# Substitutions in a minibinder against a bacterial protein-tyrosine-phosphatase

The target is a bacterial protein-tyrosine-phosphatase.

Target sequence: MRVLFVCLGNICRSPTAEGVFRRLLDERGLAHRVGVDSCGIGPWHVGKAADPRAREAAARRGIDLSALRARQLDVDDFDCFDLLLAMDHDNLAAIEARRPPQSQVPARLFLEYAGYPDRAVPDPYYGGDRGFDKVLDLVEAASLGLLEEVETRLESES

Starting binder sequence: PPEFTSERLIEFMIDALQRIAFLEALLKRMEGRSERRRQLIRERIEELKRIYARLKREWEALQ

Computed backbone of the complex, before any changes:
Amino acid sequence: MRVLFVCLGNICRSPTAEGVFRRLLDERGLAHRVGVDSCGIGPWHVGKAADPRAREAAARRGIDLSALRARQLDVDDFDCFDLLLAMDHDNLAAIEARRPPQSQVPARLFLEYAGYPDRAVPDPYYGGDRGFDKVLDLVEAASLGLLEEVETRLESES
Amino acid sequence: PPEFTSERLIEFMIDALQRIAFLEALLKRMEGRSERRRQLIRERIEELKRIYARLKREWEALQ
Repeated sequence: MRVLFVCLGNICRSPTAEGVFRRLLDERGLAHRVGVDSCGIGPWHVGKAADPRAREAAARRGIDLSALRARQLDVDDFDCFDLLLAMDHDNLAAIEARRPPQSQVPARLFLEYAGYPDRAVPDPYYGGDRGFDKVLDLVEAASLGLLEEVETRLESES
Repeated sequence: PPEFTSERLIEFMIDALQRIAFLEALLKRMEGRSERRRQLIRERIEELKRIYARLKREWEALQ
């Protein structure tokens, strides 16, 4: 099973979600059964590391984002992943605009898994440090809900 | 003391303009589809315009 987190630039929100969810998978011994990646809709940050503020906020919670590099959503991602998770509605719309005609992989808002079916993870890029902690709080809550669904799915496949 | 340097503010301003242009192009590709989602994207564009105006004022204050 493979999960792809998608935001606009792949330097703040989606790398944070990848790092948080990967840690949860490691803690549950599921990292060998569940793959995780992230990407961005826009090209502006391709090849860049995660934003230093995102890296620092994650590091304070024991999550190392230092190896992650921004990449753009590719049409092959619709074949390589089982679930695409958008940080906000414009990310979701951009996923659907790029979807090949034959692709049926589900794309959903990530915060559905925190019990907010219509809410977006706020973009912290233009603000101060509090925005990065808020992103982490929301991402951690949604990651726990996602983990429950993944565990249920893996058990039904066993 | 200012929250961001002049160079950082310029980077944020350029990024905001790029995002606005991207979302405007996305809206055109969505013509005739998902009116609710298109409205949320319009609201996001207006938010980015307000952010740009704030960043420009902060940059001007450092000159």

All structures and effects described here are computed, not measured by experiment.

## Step 1: F22L

Variant F22L, modelled against the target, shows essentially no change in affinity. In the binder's first helix, Phe22 rests against target Leu8, Ile41 and Trp44. Leucine keeps the latter two contacts, which apparently suffices here. The starting design remains the template, the best design so far, on which the next variant is built.

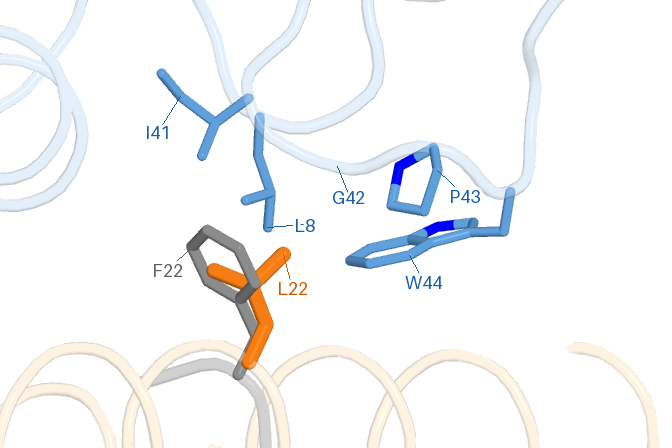
F22L beside target Leu8, Ile41 and Trp44, with the old side chain gray, the new one orange and target residues blue. Throughout, dashed lines are the polar contacts of just the one model drawn; the discussion ignores those that don't recur across predictions.

## Step 2: L23K/L40S/L55W

Predicted binding with L23K/L40S/L55W worsens. In the template, these leucines touch target Asp90, His89 and Tyr126, respectively. The variant cannot be placed reliably on the target, so the effects of added charge, a shortened side chain and extra bulk remain unresolved. The template stays.

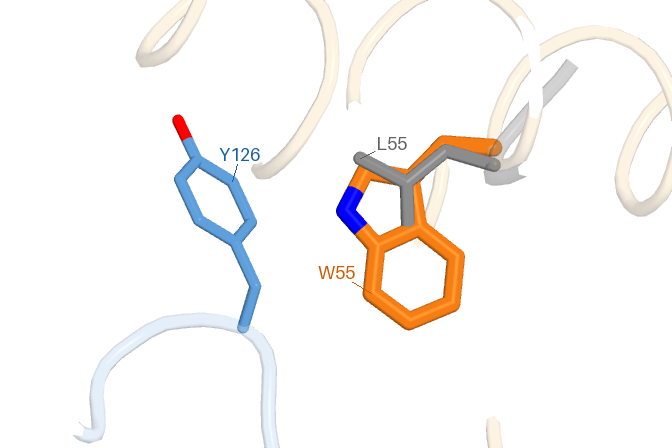
L55W beside target Tyr126.

## Step 3: F12M/L23Y/R29E

Should the binder carry F12M/L23Y/R29E, its affinity is expected to rise. All three lie in the first helix. Met12 preserves phenylalanine's contacts with target Tyr125 and Tyr126, while Tyr23 keeps target Asp90 and also reaches Leu8. Arg29 only grazes target Ala97, whereas Glu29 forms a salt bridge with target Arg98. Added packing and charge pairing may both help, but no substitution can be credited alone. This variant becomes the template.

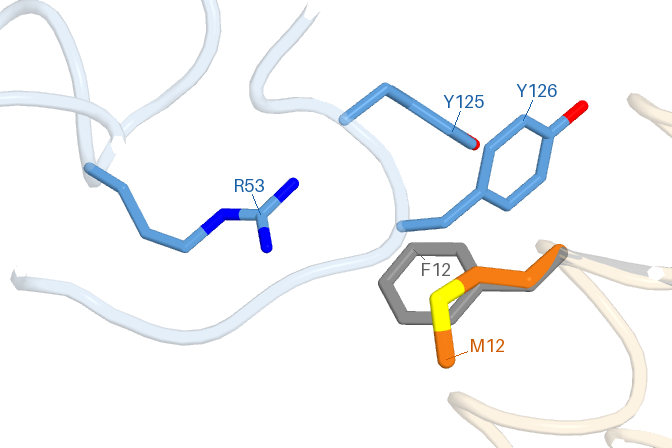
F12M with target Arg53, Tyr125 and Tyr126.

## Step 4: L40I

L40I strengthens predicted binding to the target. In the binder's second helix, Leu40 touches target His89, while isoleucine touches both His89 and Asp90. Binder Arg44 also gains a salt bridge with target Asp88. Since the two side chains are the same size, branching closer to the backbone probably fits this surface better. L40I is carried forward.

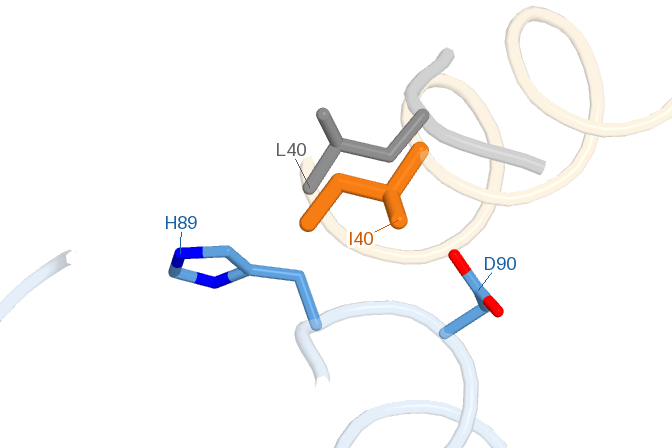
L40I beside target His89 and Asp90.

## Step 5: M12K/R19W/I51M

Variant M12K/R19W/I51M shows a large loss in computed affinity. All three original residues touch target Tyr126, and Arg19 also hydrogen-bonds to it and pairs with target Asp123. Tryptophan cannot supply that charge, a plausible cause, but there is no dependable model of this complex and the other substitutions may contribute. The template is kept.

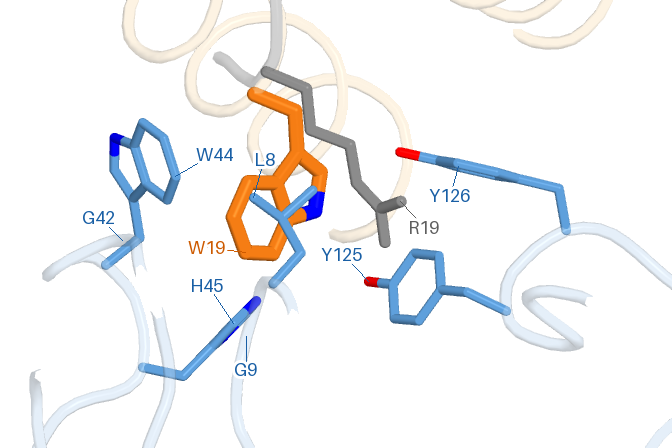
R19W among target Leu8, Trp44, His45, Tyr125 and Tyr126.

## Step 6: R37L

Modelled binding with R37L worsens. From the binder's second helix, Arg37 lies against target Ala93 and Glu96, whereas leucine reaches only Ala93. A long, positive side chain probably suits the neighborhood of this glutamate better. The template retains Arg37.

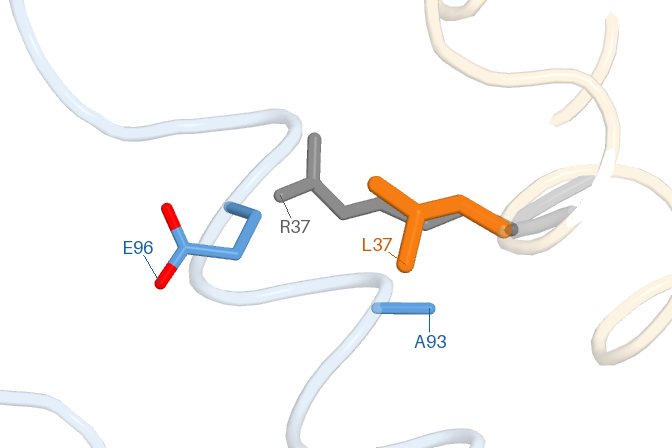
R37L beside target Ala93 and Glu96.

## Step 7: R44A

Should the binder carry R44A, its affinity is predicted to rise. Arg44, in the second helix, forms salt bridges with target Asp88 and Asp90, while alanine scarcely reaches Asp90. Binder Phe22 also loses target Leu8, and binder Tyr23 loses Asp90. These contacts do not explain the gain, although immobilizing an arginine and stripping away its water can cost more than salt bridges repay. R44A joins the template.

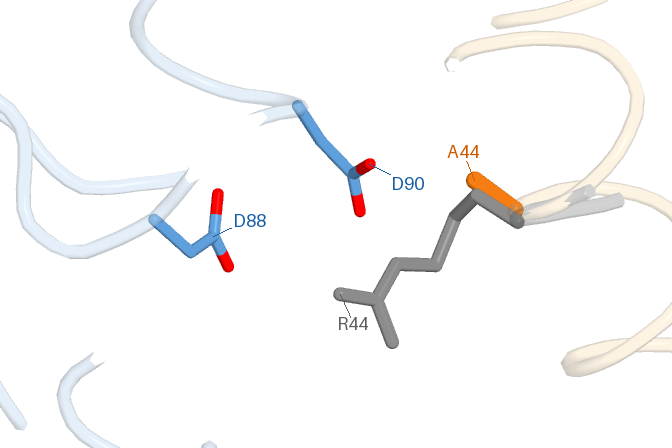
R44A with target Asp88 and Asp90.

## Step 8: D15K/F22L/I41E

D15K/F22L/I41E greatly weakens predicted binding, and no trustworthy bound structure emerges. D15K reverses the charge of a residue that hydrogen-bonds to target Trp44, His45 and Tyr126. I41E puts an acid where isoleucine meets target Asp90 and Ala93, inviting repulsion. Both seem likelier causes than F22L, which is tolerated in step 1, albeit on a different template. None is kept.

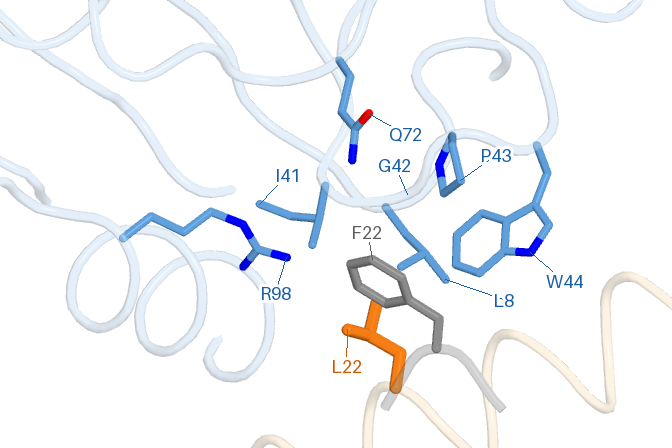
F22L with target Ile41, Gly42, Pro43, Trp44 and surrounding residues.

## Step 9: F22M

Variant F22M, modelled against the target, loses affinity. Binder Phe22 now covers the target loop from Ile41 through Trp44, while methionine misses Gly42 and Pro43. Leucine's tolerance in step 1 suggests that a ring is not always required, so methionine's flexibility or the altered template may matter. Phe22 stays.

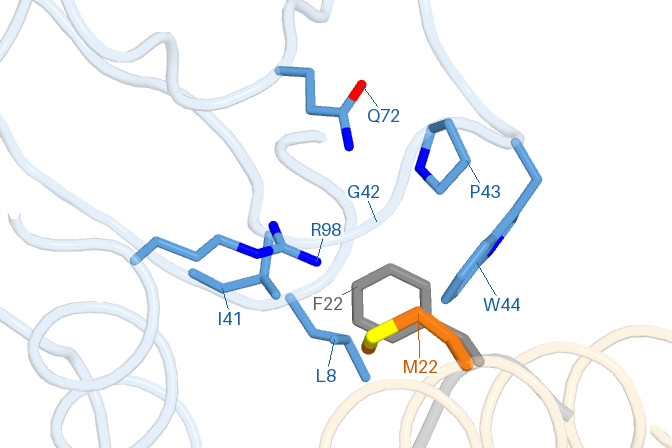
F22M beside the target loop from Ile41 to Trp44.

## Step 10: R19Y/I41Y/L55I

Predicted binding with R19Y/I41Y/L55I worsens sharply. Tyr19 keeps arginine's packing but trades the bonds to target Asp123 and Tyr126 for a hydrogen bond to His45. Binder Asp15 exchanges its hydrogen-bond partners for target Tyr125. Tyr41 keeps target Ala93 but loses Asp90, and Ile55 still touches target Tyr126. The disrupted polar network is a likely cause, though the substitutions are not separated here. The template is unchanged.

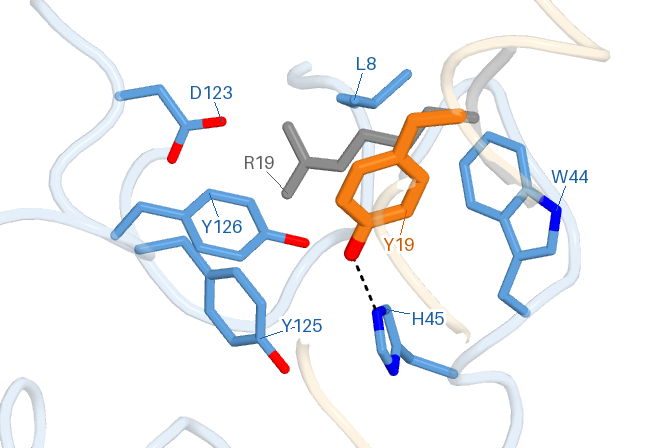
R19Y among target Trp44, His45, Asp123 and Tyr126.

## Step 11: R19K

Should the binder carry R19K, its affinity is expected to hold roughly steady. At this first-helix position, lysine reproduces the salt bridge to target Asp123, the hydrogen bond to Tyr126 and the packing against Leu8, Trp44 and Tyr126. A positive charge on a long hydrocarbon stem appears to be what counts. The template keeps Arg19.

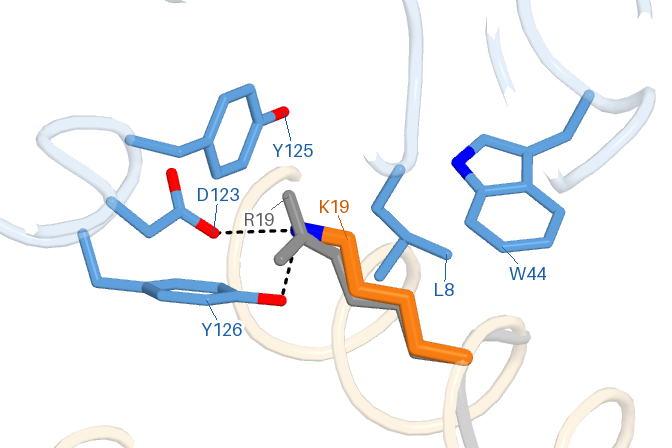
R19K with target Leu8, Trp44, Asp123 and Tyr126.

## Step 12: Y23F

Y23F leaves computed binding about the same. Both rings touch target Leu8, and phenylalanine also meets Asp90. The tyrosine hydroxyl therefore seems dispensable, but removing it brings no clear advantage, and Tyr23 stays in the template.

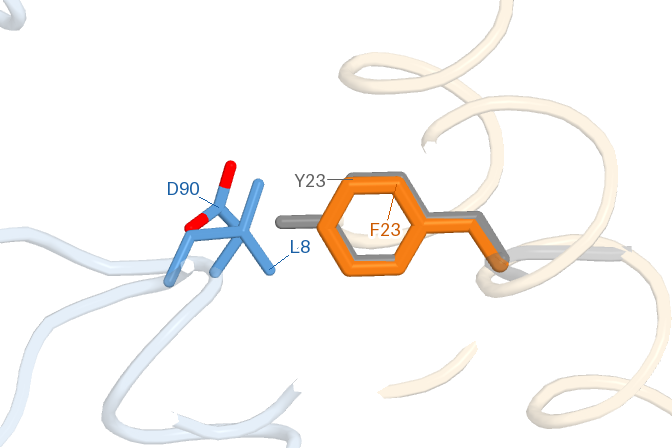
Y23F beside target Leu8 and Asp90.

## Step 13: L55I

Variant L55I shows no appreciable change in predicted affinity. Either side chain reaches target Tyr126 from the second helix, although binder Met12 loses contact with target Tyr125 in the variant. Branching seems to matter less here than at binder position 40. Leu55 is retained.

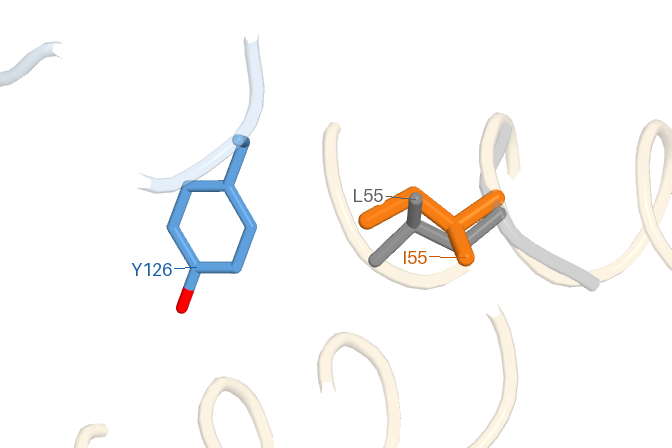
L55I beside target Tyr126.

## Step 14: R19F

Modelled binding with R19F worsens. Phenylalanine still lies against target Leu8 and Trp44 but loses Asp123 and Tyr126, and binder Asp15 again gives up its usual hydrogen bonds for one to target Tyr125. Set beside R19K, this suggests that hydrophobic packing cannot replace the charged tip. The template keeps Arg19.

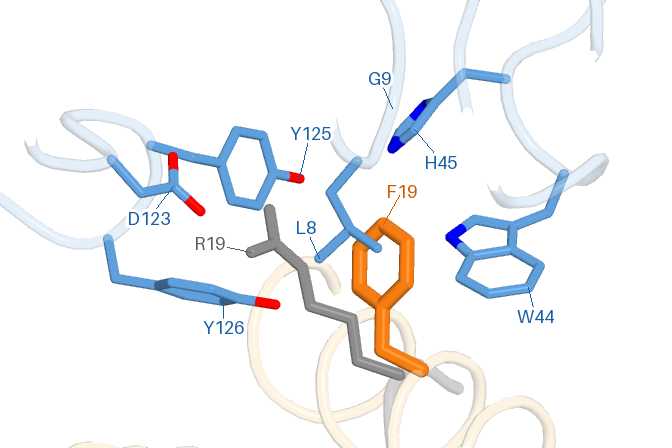
R19F among target Leu8, Trp44, Asp123 and Tyr126.

## Step 15: D15F

Should the binder carry D15F, its affinity is predicted to fall. The ring nestles against target Trp44, His45 and Tyr125 but cannot make aspartate's hydrogen bonds. One helical turn away, binder Arg19 also loses its hold on target Tyr126, suggesting that the two polar residues support each other. Asp15 stays.

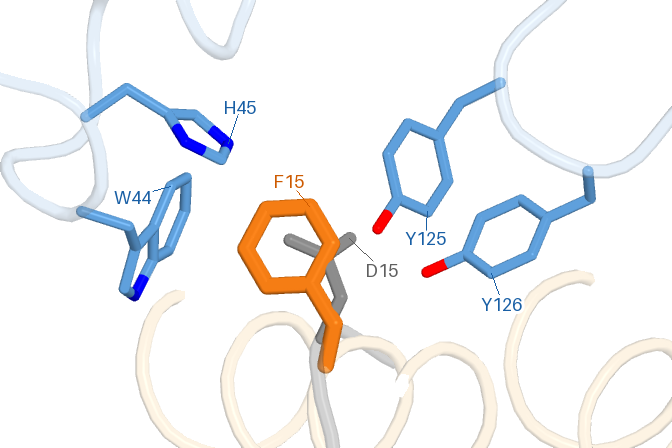
D15F with target Trp44, His45, Tyr125 and Tyr126.

## Step 16: R37I

R37I weakens predicted binding to the target. Like leucine, isoleucine keeps target Ala93 but loses Glu96. Nearby packing also shifts, with binder Ile40 losing target Asp90 and binder Ile41 losing both Asp90 and Ala93. The shared loss of Glu96 points to arginine's reach or charge as useful, and the template is kept.

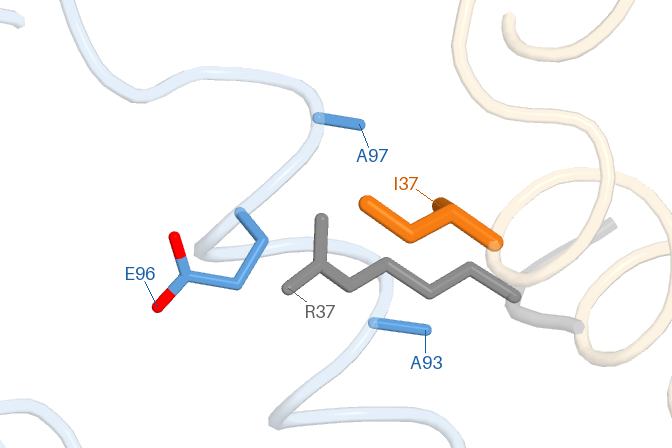
R37I beside target Ala93, Glu96 and Ala97.

## What the target wants from a binder

The best design is the template from step 7, carrying F12M/L23Y/R29E/L40I/R44A. Its predicted binding is far better than that of the start, and its interface is modelled with confidence.

Final binder sequence: PPEFTSERLIEMMIDALQRIAFYEALLKEMEGRSERRRQIIREAIEELKRIYARLKREWEALQ

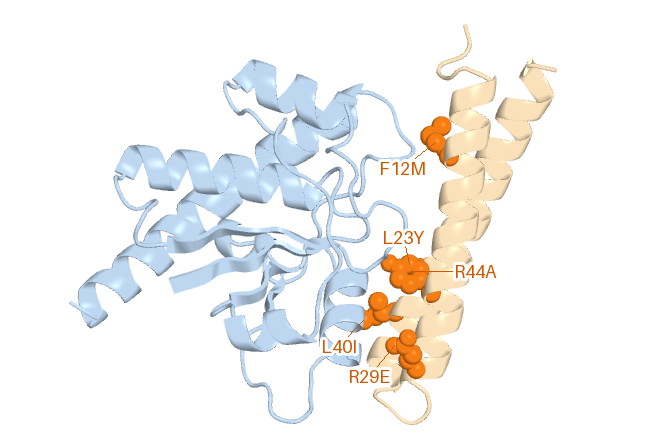
The final complex, with the target pale blue, the binder pale orange and side chains that differ from the start as orange spheres.

The predictions favor a polar pair on the binder's first helix: aspartate at 15, hydrogen-bonded to target Trp44, His45 and Tyr126, and arginine or lysine at 19, paired with target Asp123. Hydrophobic packing surrounds this pair. Binder Met12, Ala16, Leu48, Ile51 and leucine or isoleucine at 55 gather around target Tyr126. Binder Phe22 covers the target's Ile41 to Trp44 loop, and tyrosine or phenylalanine at 23 meets target Leu8.

On the second helix, the predictions favor arginine at 37 beside target Glu96, isoleucines at 40 and 41 against target Asp90, and alanine over arginine at 44. They argue against aromatic replacements at 15 or 19, methionine at 22 and branched hydrophobic residues at 37. Lysine at 15 and glutamate at 41 are also suspect, though tested only in combination. Each salt bridge is best judged in its own setting: the predictions favor keeping the one at binder position 19 and giving up those at 44.